# Designing a minibinder against a CASTOR ACT domain-containing protein

The target is a CASTOR ACT domain-containing protein from Actinomycetes, possibly a single domain of it. Its site combines an exposed strand edge with neighbouring helices and loops.

Target sequence: MPREYSVTITPQILRVLPGRHAIVAGRPSQGDEVAAFVDAPDDPTTVREARAGEETWRAISSHGSAHGLETAGMTASLLVPLAAADVGVFVTSTSRADLVHVAEAQLDLAVTALTEAGHVVER

Starting minibinder, 67 residues: RTITVIIEEDEDGNLKVSAPGIPIEVEIVSDKHLIMRYKGEIYPIEIKSKSPLYVALKVIRALMKLQ

Computed backbone of the complex, before any changes:
């Protein structure tokens, strides 16, 4: 039986944020510069400023196309091109936008994939 | 914009890939590569899986680059 796969991309204005982050298991420690904390009961996760020697992640924000909590499909328009390019992601959001982290080593590939999909990516 | 890819699996588990309105030919060459042909040009594509969803995404990305 044939399977039909359709992807719809809604172009957005994205910005690579300047912070260099680590994504670590656990709750924030005193003194951490915390960018995000996900208080999942079984897997709390902290996004904080990266330290020397840690794998560095960069955030890509959709704030330039701010869309609130009610806009369906906007996150998928970011994640599908990244998945198609084999870019690993750590996904969060704010109340108005997506905040997608990619590894620093994959940042150029991520920006290329998002641009190919029709997004505008500001660095 | 919207890009659609149709994947059909035959009785042997081989995948046939097409895109409505876009005359592509797709050949899965190995576990790690496929080739898309379009208007006489060859677009080699690395793959990490032969799952239909994964293959569809790789072809969709290639088509986005051409459109």
């Amino acid at each position: 039986m044939p399977r039909e796969y359709s992807v719809t991309i809604t172009p957005q204005i994205l910005r690579v944020l300047p912070g260099r982050h680590a994504i670590v298991a656990g709750r924030p420690s005193q003194g951490d510069e915390v960018a995000a904390f996900v208080d999942a009961p079984d897997d709390p996760t902290t996004v904080r400023e990266a330290r020397a020697g840690e794998e560095t992640w960069r955030a890509i924000s959709s704030h330039g196309s701010a869309h609130g909590l009610e806009t369906a499909g906007m996150t998928a328009s970011l994640l599908v091109p990244l998945a198609a390019a084999d870019v690993g992601v750590f996904v969060t959001s704010t109340s108005r936008a997506d905040l997608v982290h990619v590894a620093e080593a994959q940042l150029d590939l991520a920006v290329t994939a998002l641009t190919e999909a029709g997004h505008v990516v500001e660095r | 914009r919207t890009i659609t890819v149709i994947i059909e699996e035959d009785e042997d588990g081989n995948l046939k890939v097409s895109a409505p309105g876009i005359p592509i030919e797709v050949e899965i060459v190995s576990d790690k590569h496929l080739i898309m042909r379009y208007k006489g040009e060859i677009y080699p594509i690395e793959i990490k899986s032969k799952s239909p969803l994964y293959v569809a995404l790789k072809v969709i990305r290639a088509l986005m680059k051409l459109q």

The binder's first strand pairs with the target's strand from Arg3 to Ile9. The binder's helix lies across target Tyr5 and Val7 and reaches Ala84, Asp86 and Glu116. Every structure here is computed, and every effect on binding is a model's judgement of the interface, not a measurement.

Each step alters the parent, meaning the best design so far. Swaps and bare position numbers refer to the binder; residues with three-letter names are the target's unless marked as the binder's.

## The paired strand and the helix beside it

What happens with I7A, L53Y and L57F, where binder Ile7 and Leu53 rest against target Tyr5, and binder Leu57 against Ala84?

Prediction: The variant is far less likely to bind, by the model, which cannot place it reliably. Trimming the strand while adding two rings to the helix may spoil the fit.

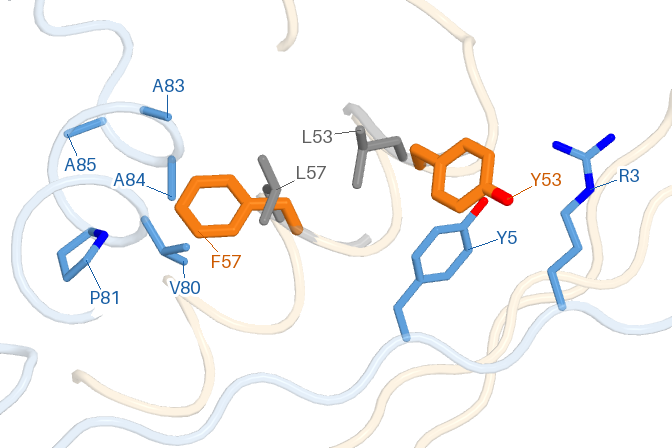
L57F and L53Y on the parent's pose near target Tyr5 and Ala84, with old side chains gray, new ones orange and target residues blue. In every panel, a dashed line is a polar contact in that particular model; only those that persist from model to model count as bonds in the text.

Binder Ala56, Ile60 and Lys65 touch target Tyr5, Val7 and Glu116, respectively. How do A56I, I60K and K65R fare?

Prediction: Predicted binding is greatly reduced, and no dependable complex emerges. Crowding at Tyr5 or a charge buried beside Val7 could be responsible.

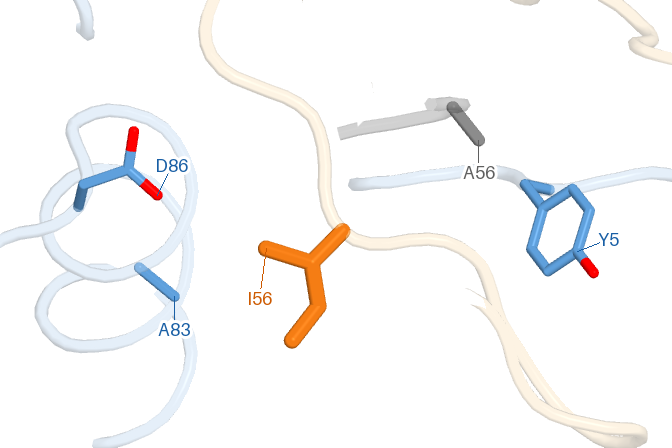
A56I on the parent's pose, with target Tyr5, Ala83 and Asp86.

I7V and E8D each remove one carbon, from side chains touching target Tyr5 and Pro2. Does so little matter?

Prediction: The pair is computed to be favorable, and this design becomes the parent. Both positions keep their contacts, and binder Leu53 gains a backbone hydrogen bond to Tyr5. Perhaps the shorter side chains let the helix settle more closely.

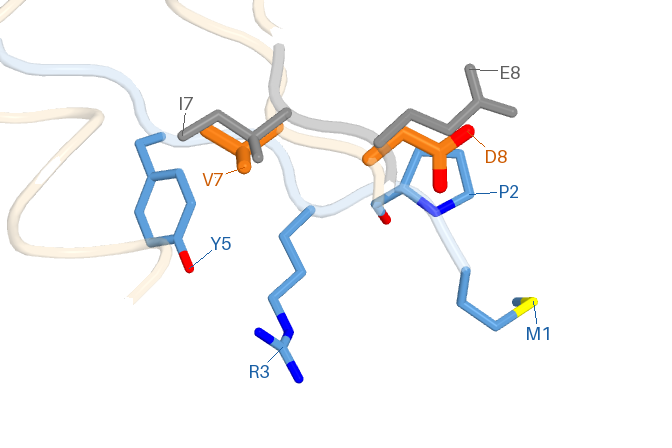
I7V and E8D beside target Pro2, Arg3 and Tyr5.

Binder Arg1 hydrogen-bonds to target Ile9 and Ala117, position 6 grazes Pro2 through Glu4, position 7 meets Arg3 and Tyr5, and binder Arg61 forms a salt bridge with Glu116. What follows from R1L, I6V, V7L and R61S?

Prediction: This is a much poorer predicted binder. Strand pairing survives, but the hydrogen bonds from position 1 to Ala117 and position 53 to Tyr5 disappear. Serine at 61 only brushes Ala84 and may be too short to cover the target's helices.

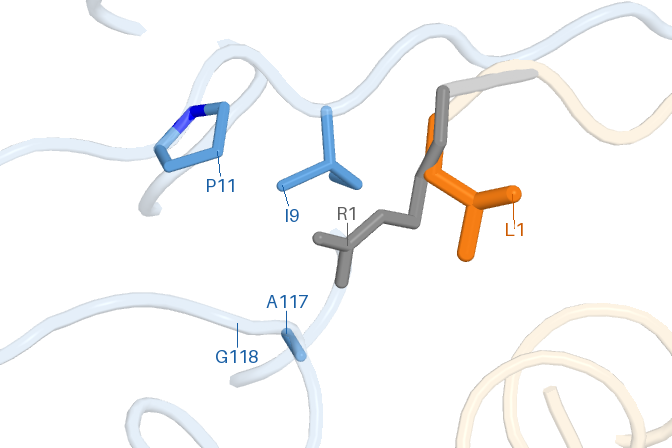
R1L near target Ile9, Pro11 and Ala117.

What about I3M, T4S, L53E and Y54E? Position 3 pairs with target Val7, while positions 4, 53 and 54 hydrogen-bond to Ser6, Tyr5 and Asp86.

Prediction: Predicted binding is essentially unchanged, so the parent stays. The glutamate at 54 puts like charge near Asp86, but the serine adds a hydrogen bond to Glu4 and binder Lys48 gains a salt bridge with Asp86. Gains and losses may cancel.

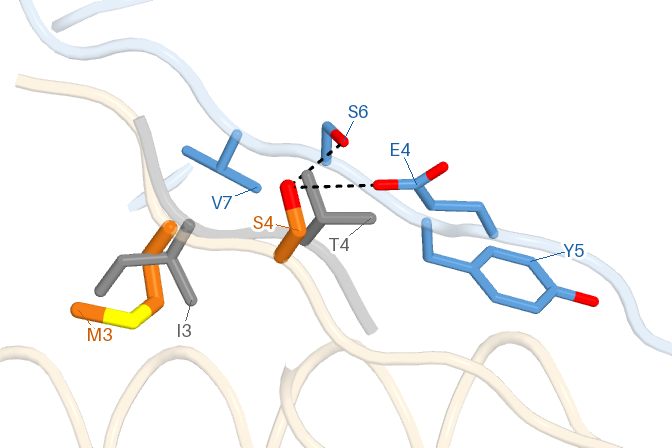
T4S and I3M along target Glu4 through Val7.

## The helix face toward Ala84, Asp86 and Glu116

Binder Pro52 touches target Tyr5, positions 57 and 61 meet Ala84, and binder Met64 lies against Ile9 and Ala117. What do P52I, L57Y, R61N and M64Y do?

Prediction: Together they are predicted to be very harmful, leaving the binder's placement uncertain. Two added tyrosines may overfill the helix face, though no swap is tested alone.

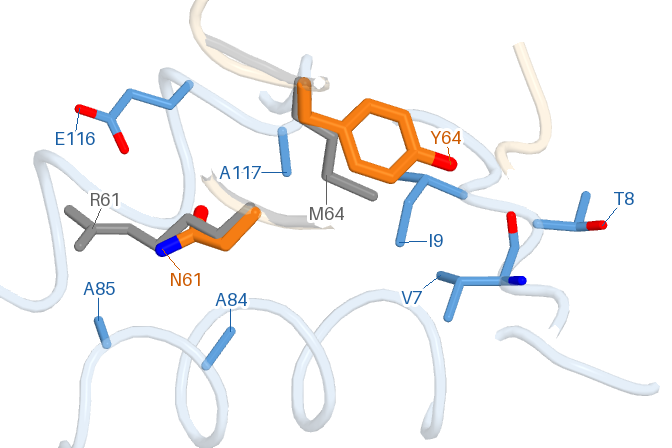
M64Y and R61N on the parent's pose, near target Ile9, Ala84 and Glu116.

How does the parent respond to R1N, E46P and M64F? Binder Arg1 and Met64 both contact target Ile9 and Ala117, while binder Glu46 has no lasting target contact.

Prediction: Predicted binding is improved, and all three swaps carry forward. The asparagine keeps the backbone pairing with Ile9, and the phenylalanine covers Val7 and Ile9. Binder Ile60 now reaches Tyr5, and binder Lys65 forms a salt bridge with Glu116. The ring plausibly suits this nonpolar patch, but the credit is shared.

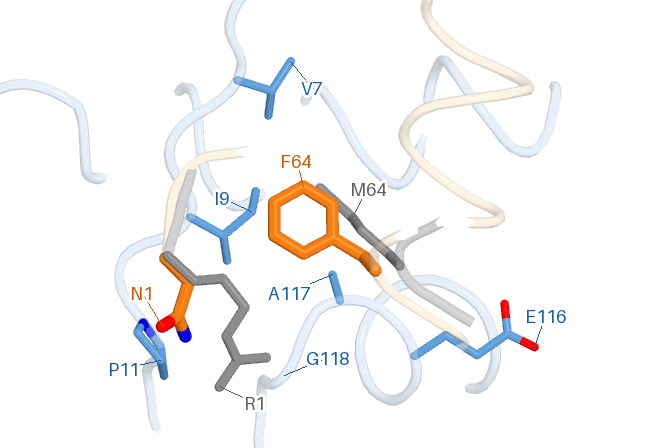
R1N and M64F with target Val7, Ile9 and Ala117.

Binder Tyr54 hydrogen-bonds to target Asp86, and binder Lys65 pairs with Glu116. Where do Y54M and K65R lead?

Prediction: The variant is less likely to bind, by the model. Arginine keeps the salt bridge, while methionine lets go of Asp86 and binder Lys48 pairs with it. The step containing Y54E also gives up that hydrogen bond, without a net cost, so the contacts do not fully explain this result.

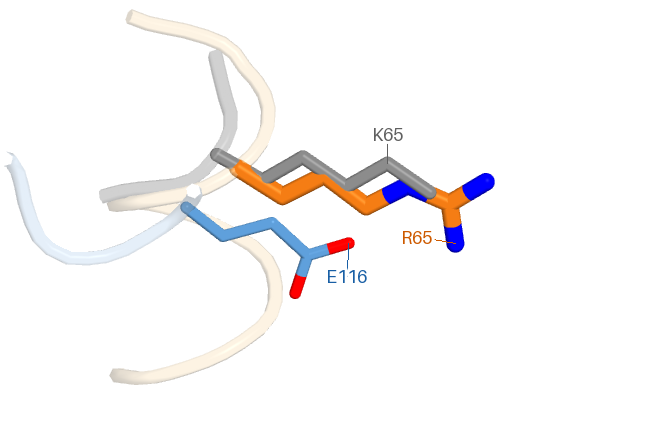
K65R beside target Glu116.

Binder Lys58 engages target Asp86 and the backbone of Ala84, while binder Phe64 covers Val7 and Ile9. What is the effect of K58H with F64Y?

Prediction: The step is computed to be strongly unfavorable. Histidine loses both contacts, tyrosine hydrogen-bonds to the backbone of Ile9, and the strand pairing slips by two residues. The hydroxyl's need for a partner, or the lost hold at 58, may drive the shift.

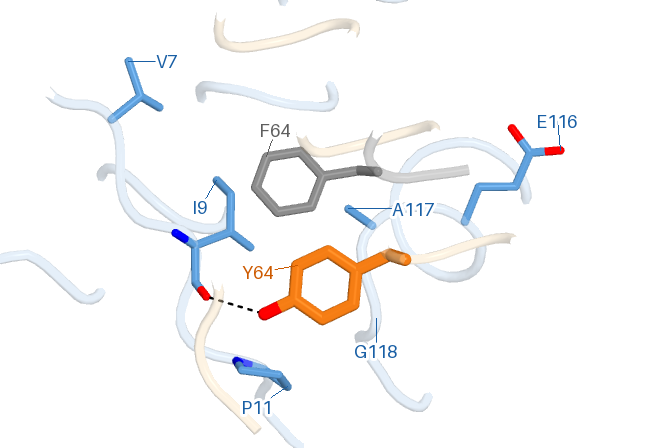
F64Y among target Val7, Ile9, Pro11 and Ala117.

And K58L, I60T and K65W? In the parent, position 58 holds target Ala84 and Asp86, position 60 touches Tyr5 and Val7, and position 65 pairs with Glu116.

Prediction: Predicted binding is sharply reduced, with no trustworthy arrangement of the chains. Removing two polar anchors while shrinking a central nonpolar side chain probably takes away too much.

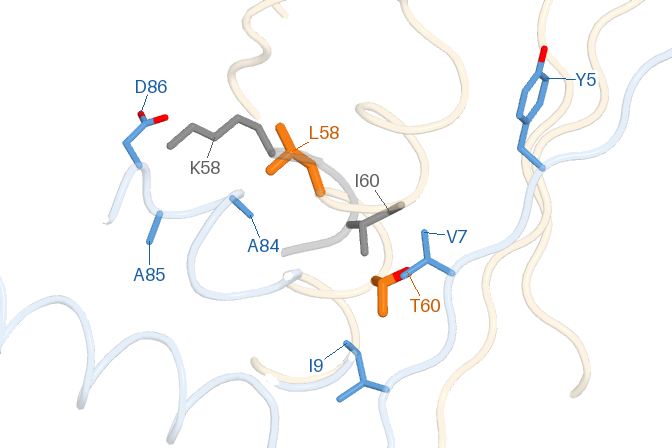
I60T and K58L near target Tyr5, Val7, Ala84 and Asp86.

## The strand edge from Pro2 to Val7

Binder Val5 pairs through its backbone with target Tyr5, and binder Lys48 reaches Asp86 from a loop. What do V5Y and K48D bring?

Prediction: They make a far poorer predicted binder, for which the model settles on no pose. Aspartate may repel Asp86, and a ring may not fit where the valine sits.

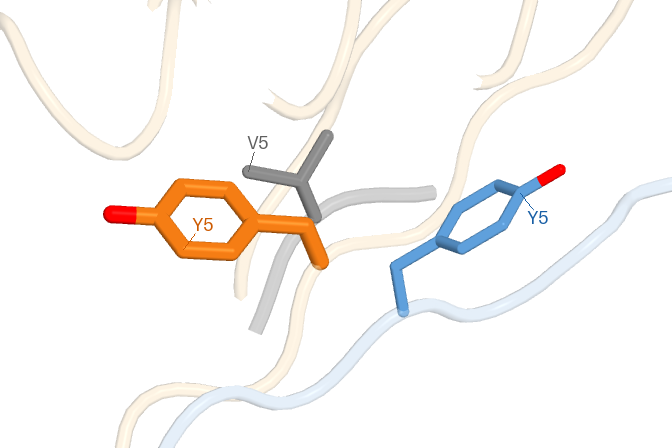
V5Y on the parent's pose beside target Tyr5.

Suppose that valine, paired with target Tyr5, undergoes V5M, while F64T replaces the ring over Val7 and Ile9. What then?

Prediction: The pair is predicted to be very harmful. Methionine preserves the backbone bond, but threonine leaves Val7 and Ile9, and binder Lys65 loses its salt bridge. Uncovering the nonpolar patch is a likely cause.

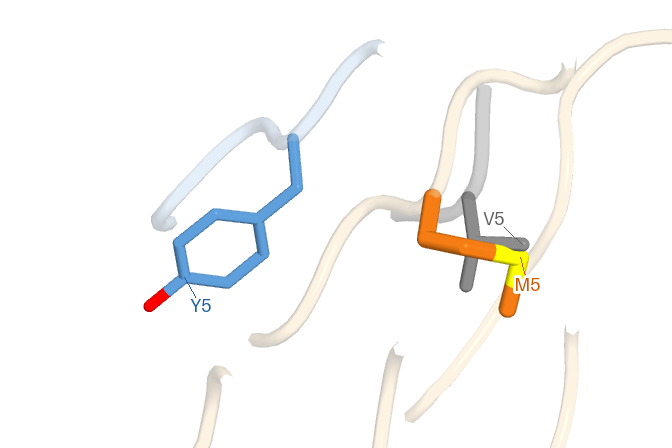
V5M beside target Tyr5.

Binder Ile3 pairs with target Val7, binder Ile6 skims Pro2 through Glu4, and binder Asp8 touches Pro2. How do I3L, I6F and D8Y compare?

Prediction: Predicted binding is reduced. Both new rings lie against Pro2, yet binder Phe64 trades Val7 for Ala117 and binder Ile60 loses Tyr5. Contact at the rim seems not to repay looser packing at the centre.

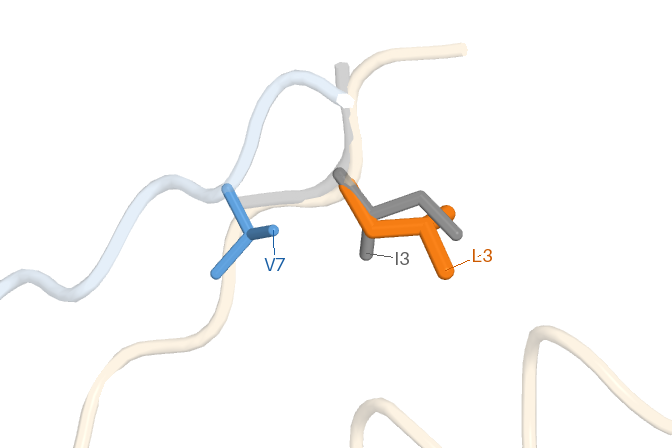
I3L beside target Val7.

## The helix and the ends of the strand

What comes of D8F, Y54N, I60M and R61L? Position 8 touches target Pro2, 54 bonds to Asp86, 60 covers Tyr5 and Val7, and 61 meets Ala84, Ala85 and Glu116.

Prediction: By the model, this variant is much less likely to bind, and its contacts cannot be read reliably. Losing the branched isoleucine at 60 may matter, but four swaps obscure the cause.

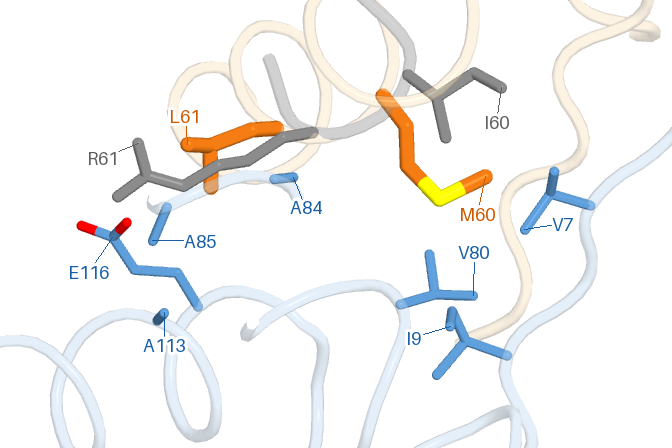
R61L and I60M near target Val7, Ala84 and Glu116.

Binder Pro52 touches target Tyr5, binder Lys58 and Arg61 form salt bridges with Asp86 and Glu116, and binder Ala62 has no steady partner on the target. What do P52A, K58Q, R61M and A62M yield?

Prediction: The result is a better predicted binder and the new parent. Alanine keeps Tyr5, glutamine keeps the hydrogen bond to the backbone of Ala84, and methionine at 61 nestles against Pro81 and Ala117, while 62 stays off the interface. Binder Tyr54 leaves Asp86, and binder Lys48 takes over the salt bridge there. Nonpolar contact across the target's two helices may outweigh the lost charge pairs.

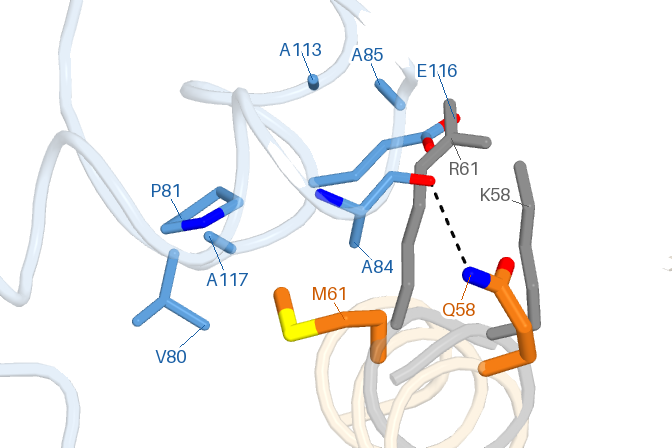
R61M and K58Q with target Pro81, Ala84, Glu116 and Ala117.

Binder Thr2 hydrogen-bonds to target Thr8, and binder Val7 pairs with Arg3 while touching Tyr5. How does the strand take T2Q and V7Q?

Prediction: These swaps are computed to be highly unfavorable, and no convincing complex forms. Both old residues branch at the beta carbon, which favors strands, so glutamines may loosen the pairing edge.

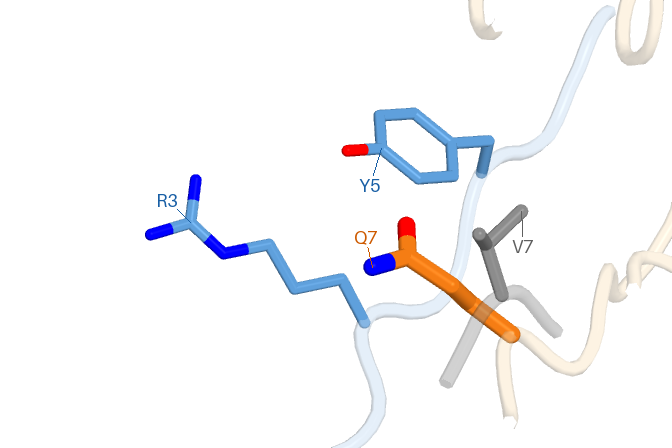
V7Q on the parent's pose, with target Arg3 and Tyr5.

N1R, Q58K and F64M restore starting residues where the parent pairs with target Ile9, bonds to Ala84, and covers Val7 and Ile9. Which way does this step go?

Prediction: It is predicted to be harmful. Positions 58 and 54 regain Asp86, but binder Lys48 loses its bridge there, position 57 leaves Ala84, and 60 leaves Ser6. Methionine still reaches Val7 and Ile9, though perhaps less snugly than a ring.

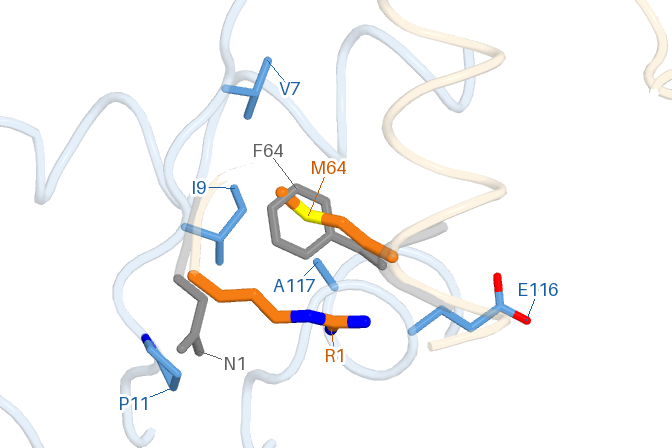
F64M and N1R near target Val7, Ile9 and Ala117.

Binder Lys48 and Lys65 pair with target Asp86 and Glu116, and positions 53 and 56 rest against Tyr5. What of K48E, L53Q, A56L and K65A?

Prediction: Predicted binding is greatly reduced, and the binder finds no definite seat. Neither salt bridge is possible any longer, glutamate may repel Asp86, and leucine may crowd Tyr5.

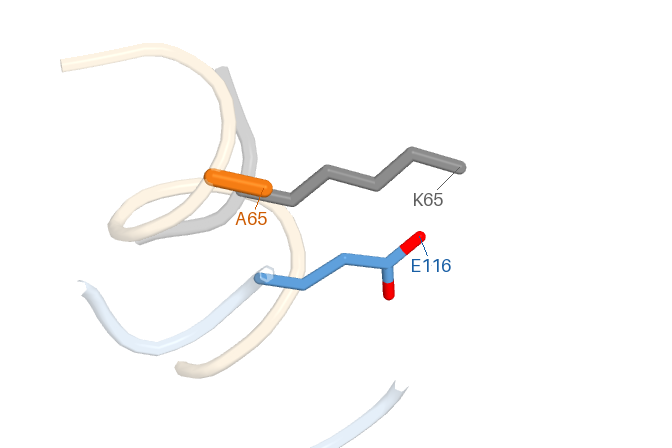
K65A beside target Glu116.

How do N1L, T2I, F64L and K65L play out? Positions 1 and 2 hydrogen-bond to target Ile9 and Thr8, 64 covers Val7 and Ile9, and 65 holds Glu116 by backbone and side chain.

Prediction: The variant is a much poorer predicted binder, with an unresolved pose. These aliphatic side chains cannot supply the hydrogen bond to Thr8 or the salt bridge to Glu116, which may explain part of the loss.

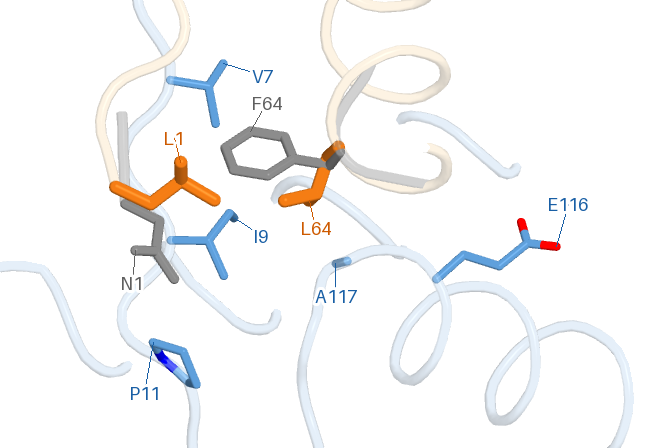
F64L and N1L on the parent's pose, near target Val7, Ile9 and Glu116.

## The whole interface

The best design carries R1N, I7V, E8D, E46P, P52A, K58Q, R61M, A62M and M64F. It is a far better predicted binder than the start, and its interface is modelled with confidence.

Final sequence: NTITVIVDEDEDGNLKVSAPGIPIEVEIVSDKHLIMRYKGEIYPIPIKSKSALYVALQVIMMLFKLQ

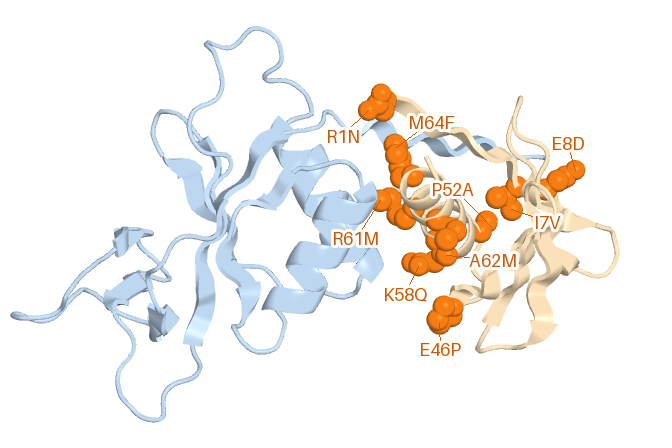
The final complex, with the target pale blue, the binder pale orange and side chains that differ from the start as orange spheres.

What does this target want? Because swaps always come in groups, each preference is an inference. The predictions favor a binder strand whose positions 1, 3, 5 and 7 pair with target Ile9, Val7, Tyr5 and Arg3. Compact, branched nonpolar residues suit 3, 5 and 7, and small hydroxyl side chains at 2 and 4 reach Thr8 and Ser6.

On the helix, they favor small residues at 52 and 56 beside Tyr5, leucines at 53 and 57, isoleucine at 60, methionine at 61 against Pro81 and Ala117, and phenylalanine at 64 over Val7 and Ile9. Around that core, lysines at 48 and 65 meet Asp86 and Glu116, and a hydrogen-bond donor at 58 reaches the backbone of Ala84.

The predictions disfavor combinations that add bulk at 5, 56 or 57, put an acid at 48 or a polar residue at 60, or replace the phenylalanine at 64 or the lysine at 65.